Recognition of FlaF by a helical minibinder

A leucine set among small alanines marks the binding site on FlaF, a flagellar biosynthesis regulator from Novispirillum itersonii. The site is helical, with nonpolar side chains bordered by charged ones.

Target sequence: MTSWDDYKAEREGEALALVLAADAINAADETQNADRIKAAVEHNLQLWLAFKALSLSTHSVFPENTRENIIRLADFVSSECVLMLSGKPTDTLKTIAEINMQIAEGLLEALHKTEQKIQDGLTH

Starting binder, 85 residues: MRRTPREIFREAVRAAERFYERIRREFGFLDPGALKRALRFLLRVFIRFFRRDLRRARGSGDRERERELEEFIEVAEELLEELSR

Predicted complex (target, then binder):
């Protein structure tokens, strides 16, 4: 078991978490069930607050650029989630779910690029 | 000892299943199709990465890397099809 393997598994788990949260939002939206929408939004809010906390820690696991993007998006997503939970219309649910999907892809892209550099760095 | 692409994807799916079950116990409303849909999305992302890498390998003449990437894509597409039923 290597530290790279652990790091990769953690980032892949984060990407999966984002996609599952987006799926829960989209599924709840299809039902138009207010309680299910609320639960999905609350879960996504907690997920993004956790990402923000990880990004702000002195021992951050994210590259600097990714960290800044996560913090900005966490502020936006959490603000929208709070507004939805206070009764604001839900026309931003698809936007929030799409942000999750795009960040999941971005995390995987960054991971893929780092892995390529590790393999290439041994041939210089 | 090198893992084959099929072994790599098998291990990744098992890890995703363990993660999903952990979230399902804590979260309580994820349906059985959620993991399947999430894996399909992630596989499409990986296939896009592999296809990009394959174009580079073909351009540079790296035949071993070309064969490896072709196998990754084949296994990933096979799994994606299975998850689409």

That leucine is the target's L20. The binder approaches mainly through its first two helices and the loop between them. All structures here are computed, and so is every verdict on whether a swap strengthens, weakens or preserves binding. Swaps are always in the binder, and each mutant is compared with the parent, the best design up to that point.

1. A34N/R48Y alters helix 2, where A34 grazes the target's L20 and D23, and R48 forms a salt bridge with its E105. The predicted bond with the target is far weaker than the parent's. No reliable pose emerges, and the mutant is dropped. Tyrosine cannot replace arginine's charge, though either swap could be responsible.

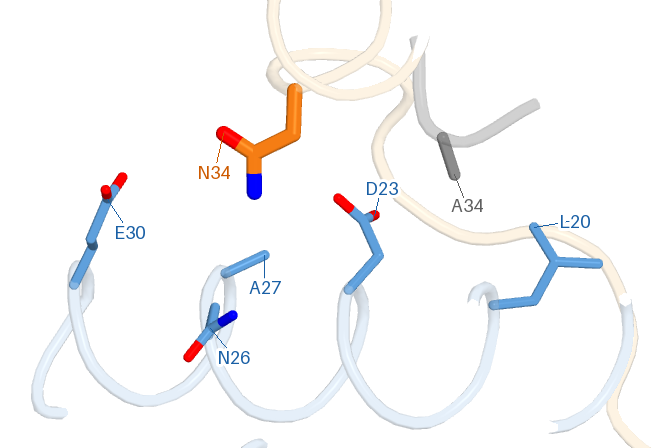
A34N laid onto the parent's pose near L20, D23 and A27, with the old side chain gray, the new one orange and target residues blue. Each close-up shows one of several predicted models, with close polar atoms joined by dashes; the description keeps to bonds found in a majority of the models.

2. L35I/A38Y changes L35, which brushes the target's L20, and A38, which rests against its V19 and L20. Predicted affinity falls steeply, and the parent stays. The model finds no dependable pose, perhaps because a ring cannot fit where a methyl group sat.

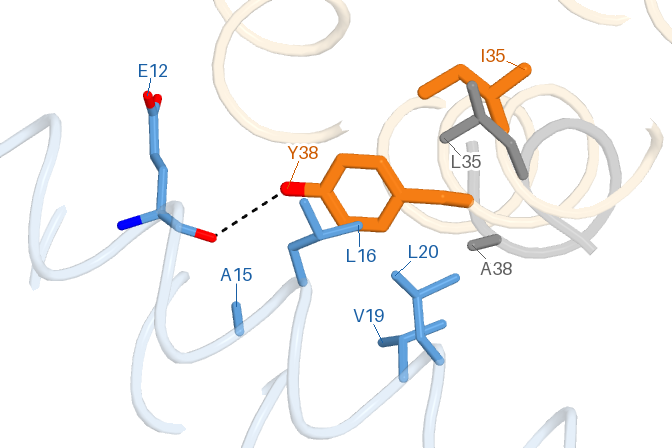
A38Y and L35I beside the target's L16, V19 and L20.

3. R37H/F41M replaces a salt bridge to the target's D23 and a ring lying on its V19 and M101. Grafting the pair onto the parent greatly loosens its modelled grip, and both are discarded. The pose is uncertain; lost charge and reduced nonpolar surface are both plausible causes.

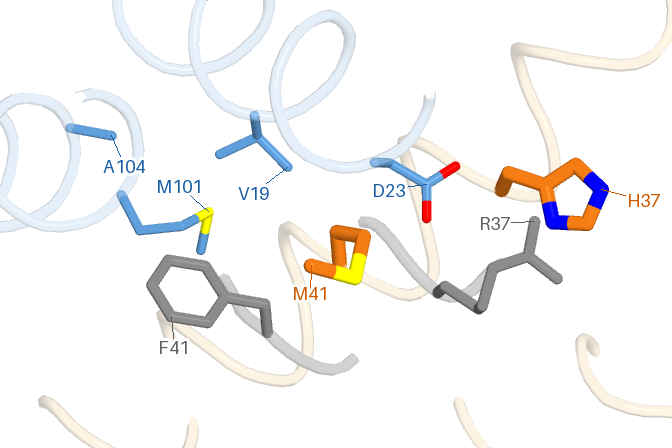
F41M and R37H with the target's V19, D23 and M101.

4. F29V/R52K changes the loop's F29, which touches the target's A24, A39 and A40, and R52, which pairs with its E109. The change is predicted to be about neutral for binding, so the parent is retained. V29 meets the target's A24, A39 and H43, K52 finds no steady partner, and the binder's L30 settles on target L20. The old contacts seem dispensable, or the new packing compensates.

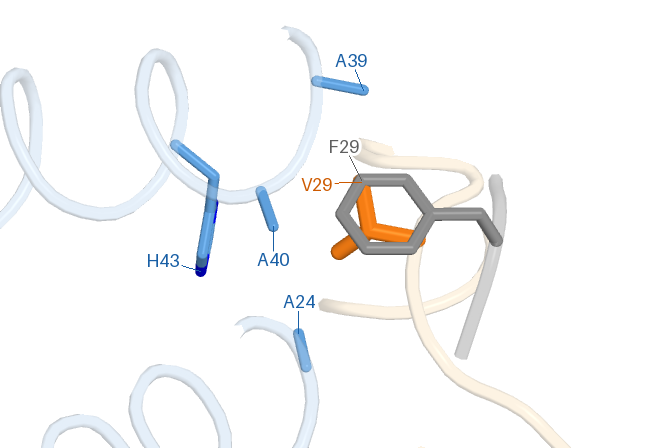
F29V near the target's A24, A39, A40 and H43.

5. D53H/R65H alters D53, hydrogen-bonded to the target's H112, and R65 in helix 3, which just reaches its Q116. Computed recognition is much poorer than the parent's, and the mutant is set aside. No pose is trustworthy. A histidine may suit the target's H112 less well than a carboxylate does.

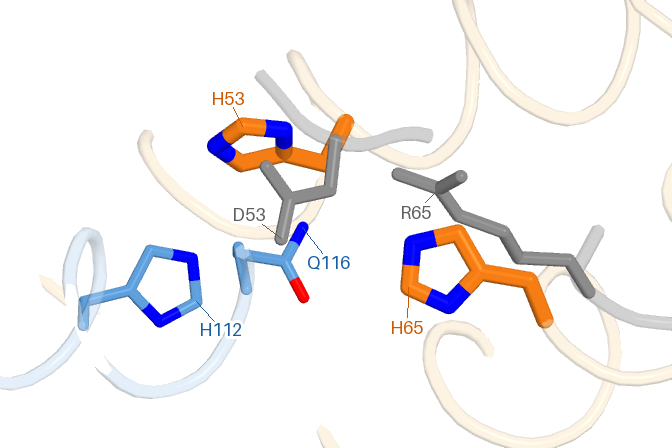
D53H and R65H laid onto the parent's pose beside the target's H112 and Q116.

6. F27M/A34R/R52L changes the binder's contact with target H43, its glancing touch on L20 and D23, and its bridge to E109. Incorporating all three is expected to reduce affinity sharply, so none is kept. Without a credible pose, the cause cannot be assigned.

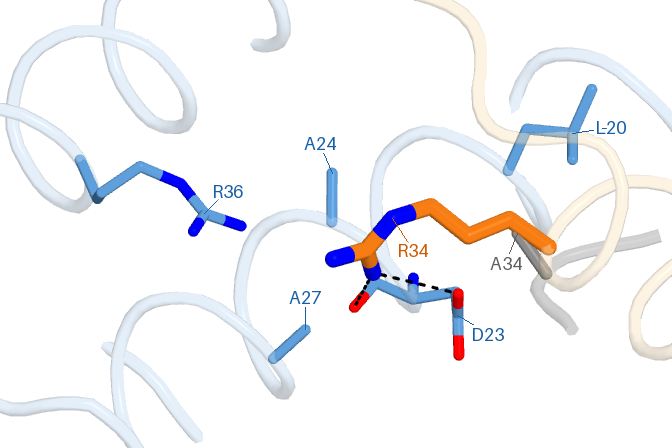
A34R near the target's L20, D23 and R36.

7. Y20F/L42M alters Y20 in helix 1, lying on the target's L20, and L42 in helix 2, lying on its L16. The modelled bond is stronger, and this mutant becomes the parent. F20 keeps the leucine contact without a hydroxyl, while M42 touches both L16 and L108 of the target. Methionine's flexible chain probably helps span these leucines, though neither swap is tested alone.

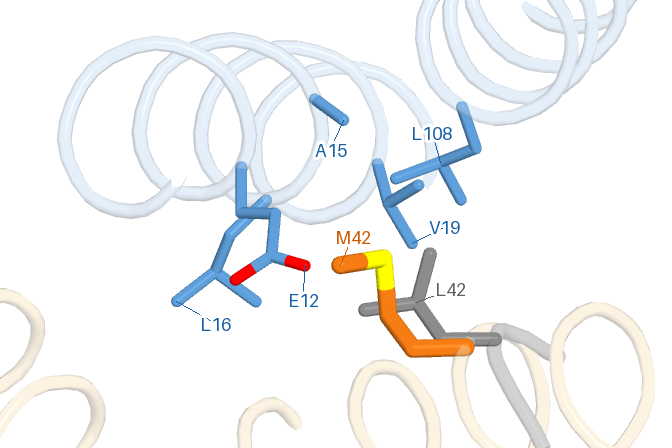
L42M among the target's L16, V19 and L108.

8. F29P/A38V changes F29, now against the target's A24, A39 and H43, and A38, against its V19 and L20. Predicted affinity drops heavily, no firm pose is found, and the parent stands. Proline may distort the loop. Valine occurs at 29 without net harm, but at 38 its branching may crowd a close fit.

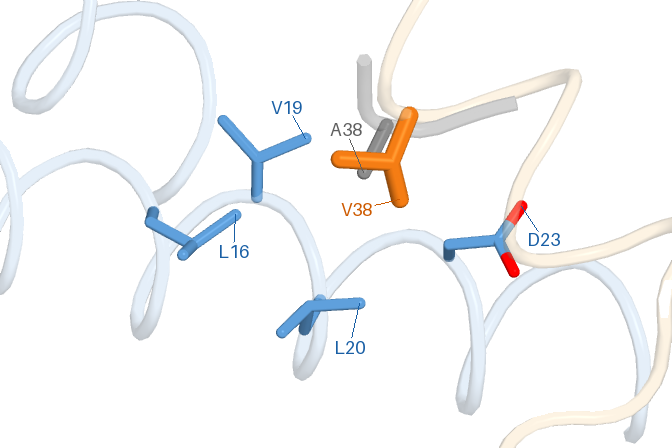
A38V facing the target's V19 and L20.

9. F27S/R48H removes the ring on the target's H43 and the arginine paired with its E105. The computed grip is far looser, and the swaps are dropped. The pose is unresolved; serine offers little packing surface, and a mostly neutral histidine is a poor substitute in a salt bridge.

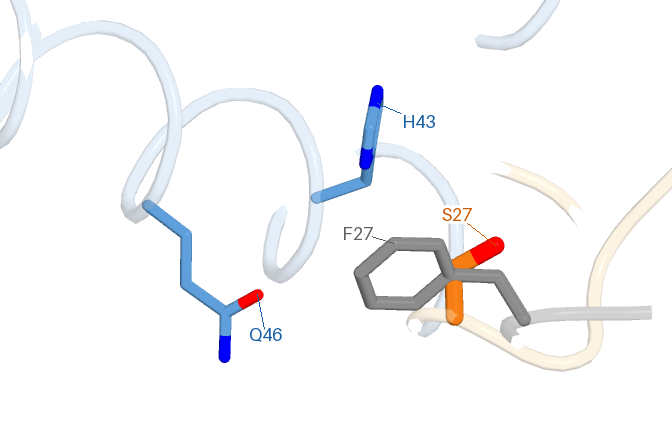
F27S beside the target's H43 and Q46.

10. M42G/D53H changes the methionine spanning the target's L16 and L108, and the aspartate bonded to its H112. The change badly hurts predicted binding and is not kept. No convincing pose remains. Glycine probably leaves a cavity and destabilizes the helix, but D53H also appeared in an earlier heavy loss.

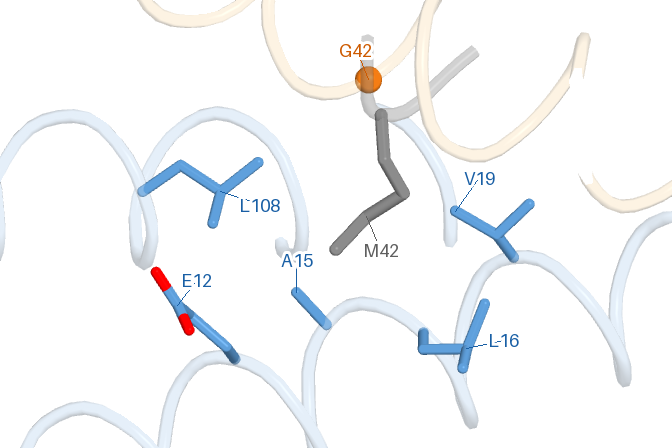
M42G near the target's L16 and L108.

11. F46Y/F49L alters two helix 2 rings, F46 on the target's L108 and F49 on its L108, E109 and H112. Modelled recognition improves, making this the new parent. Y46 retains its packing and adds a hydrogen bond to the target's E12, while L49 keeps only E109 and H112. A hydroxyl reaching from the nonpolar patch to its acidic border is a likely benefit, although the swaps are not separated.

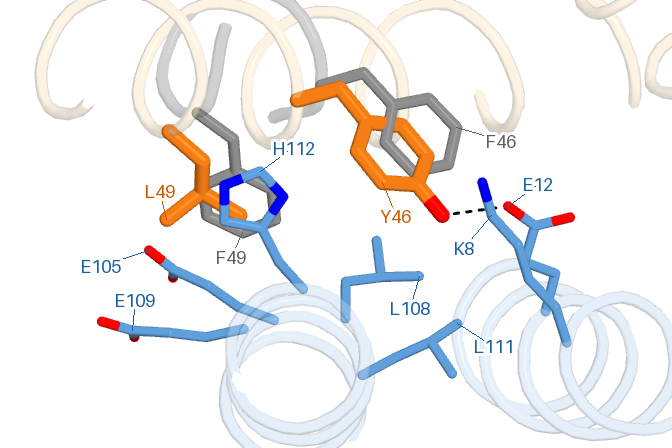
F49L and F46Y with the target's E12, L108, E109 and H112.

12. R37V/Y46N replaces the partner of the target's D23 and the tyrosine touching its E12 and L108. Incorporating them is predicted to cut affinity severely, and the parent is unchanged. The model cannot place the binder reliably. Valine has no charge, and asparagine is probably too short to do tyrosine's work.

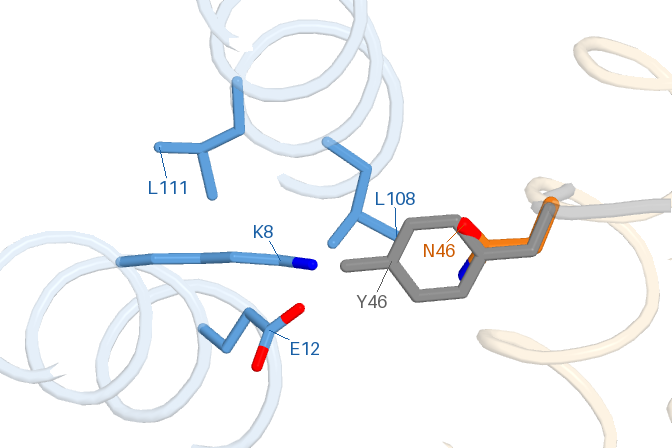
Y46N near the target's E12 and L108.

13. F29Y/D31E/R65K changes F29, here on the target's A24 and H43; D31, close to its like-charged D23; and R65, now hydrogen-bonded to its Q116. The predicted bond is stronger, and all three carry forward. E31 lies against the target's A27 and forms a salt bridge with its R36. Y29 has no steady contact, and K65 only skims the target's Q116 and Q119. The longer acid plausibly trades repulsion for attraction, though its share of the gain is unknown.

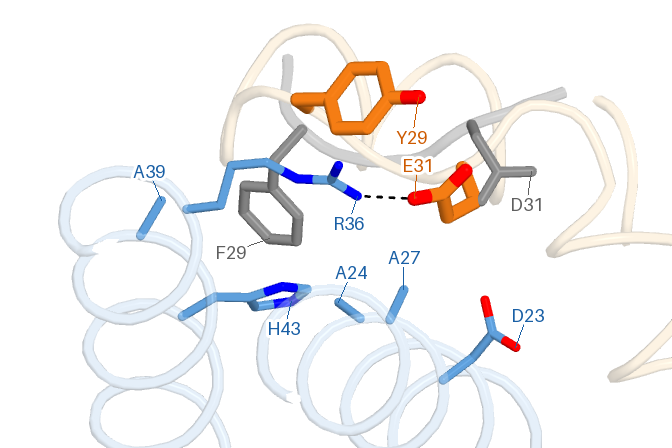
F29Y and D31E near the target's D23, A24, A27 and R36.

14. F19N/L69V changes F19, packed against the target's L16 and A17, and L69 in helix 3, which has no lasting target contact. Computed affinity climbs, and the mutant becomes the parent. N19 only brushes the target's A9, G13 and L16, and V69 stays clear. The contacts do not explain the gain.

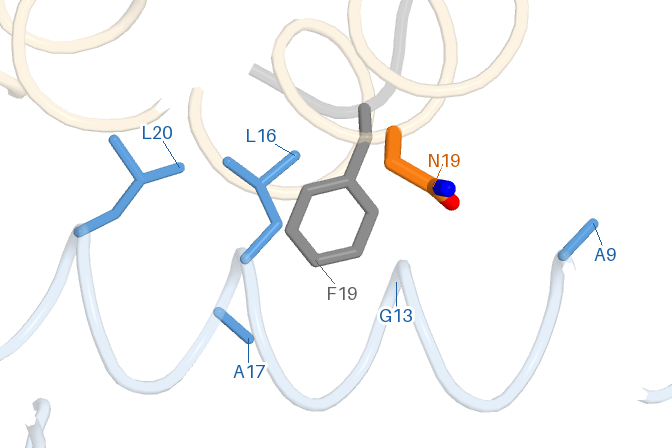
F19N beside the target's G13, L16 and A17.

15. R37H/M42F/Y46H alters the binder's bridge to target D23, its methionine on L16 and L108, and its tyrosine on E12 and L108. The modelled grip loosens greatly, so the parent stays. H37 hydrogen-bonds to the target's D23, F42 adds its A15, and H46 keeps L108 but loses E12. The binder's N19 and F41 also gain packing, which apparently cannot offset weaker polar pairing or possible crowding by F42.

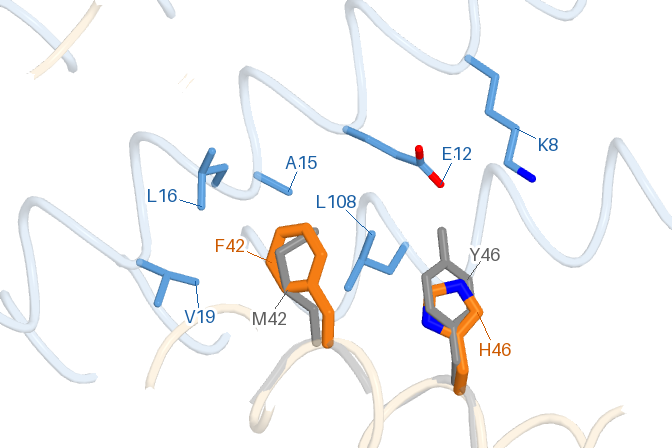
M42F and Y46H among the target's E12, A15, L16 and L108.

16. F20L/L30K changes F20, which lies on the target's L20, and the loop's L30, which grazes it. Predicted binding suffers badly, and neither swap is kept. The binder's new leucine still meets target L20, K30 has no steady contact, and Y29 gains a hydrogen bond to target D23. Thinner nonpolar cover over the target's leucine may be the cost.

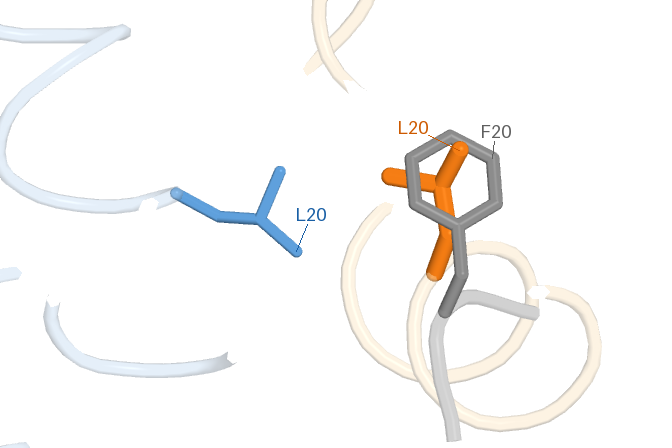
F20L against the target's L20.

17. V45E/Y46E replaces V45, on the target's E105 and L108, and Y46, on its E12 and L108. Computed recognition is far poorer, and the mutant is discarded. E45 keeps its packing but sits near the target's E105, E46 faces its E12, and the binder's R48 loses its salt bridge. Repulsion between acids is the likely cause.

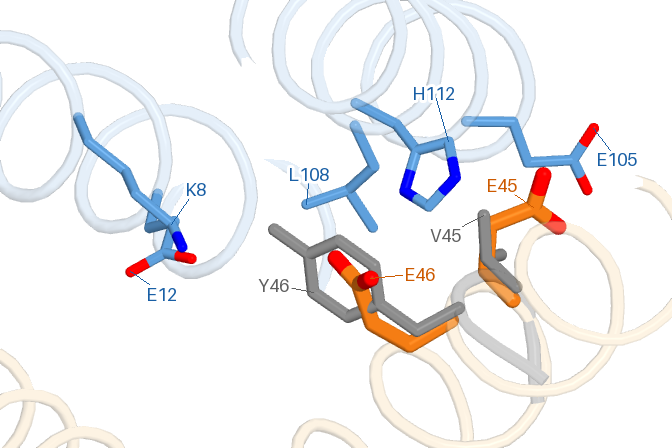
V45E and Y46E near the target's E12, E105 and L108.

18. F20V/F41W alters the rings on the target's L20 and on its V19 and M101. Incorporating the pair is expected to reduce affinity, less drastically than in the previous mutant, and the parent stands. V20 keeps its contact. W41 spreads onto the target's A104, E105 and L108, while the binder's Y46 loses L108. The indole may displace its neighbour, or valine may cover too little.

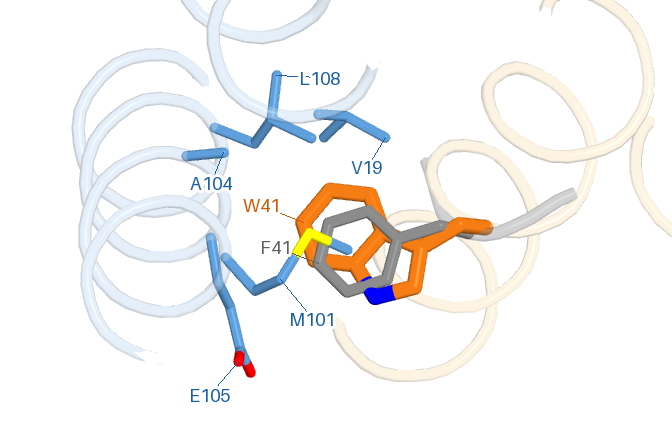
F41W among the target's V19, M101, A104, E105 and L108.

19. R3N/E31V changes two loop residues, salt-bridged to the target's D5 and R36 respectively. The predicted bond is far weaker, and the parent is kept. N3 has no steady partner, and V31 retains only the target's A27. Losing the ion pairs probably explains the fall, though their separate worth is unknown.

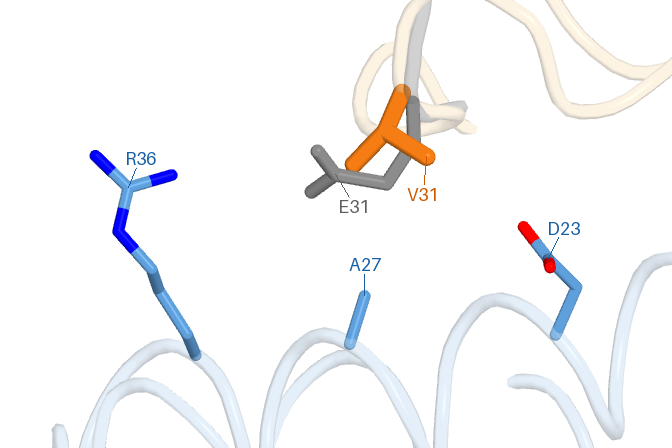
E31V near the target's D23, A27 and R36.

The best design is mutant 14, which carries F19N/Y20F/F29Y/D31E/L42M/F46Y/F49L/R65K/L69V. It is predicted to bind far better than the start, with a confidently modelled interface.

Final sequence: MRRTPREIFREAVRAAERNFERIRREFGYLEPGALKRALRFMLRVYIRLFRRDLRRARGSGDREKEREVEEFIEVAEELLEELSR

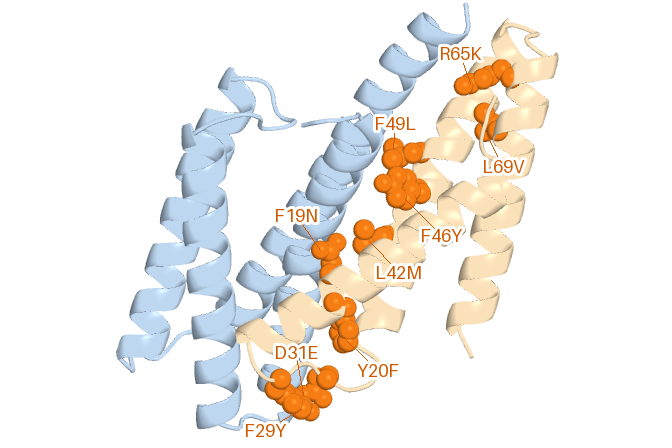
The whole final complex, with the target pale blue, the binder pale orange and side chains that differ from the start as orange spheres.

The predictions favor a closely fitted nonpolar centre. The binder's F20 and I23 cover the target's L20, a small A38 sits against V19 and L20, and F41 lies on V19 and M101. A flexible M42 spans the target's L16 and L108, and V45 joins it on L108. Farther out, F27 rests on the target's H43, and L49 and F50 on its H112.

Around this centre, the models favor complementary polar groups: binder arginines at 3, 37, 48 and 52 for the target's D5, D23, E105 and E109, and glutamate at 31 for its R36. The binder's Y46, D53 and K65 hydrogen-bond to the target's E12, H112 and Q116 in the final model. Positions 19 and 29 need not pack firmly, and the bridge from 52 appears negotiable.

The predictions disfavor acids at 45 and 46, larger residues at 38, smaller nonpolar residues at 20, glycine at 42, and loss of the other salt bridges. Because every mutant combines swaps, these preferences are inferences, and added contacts alone do not ensure better predicted binding.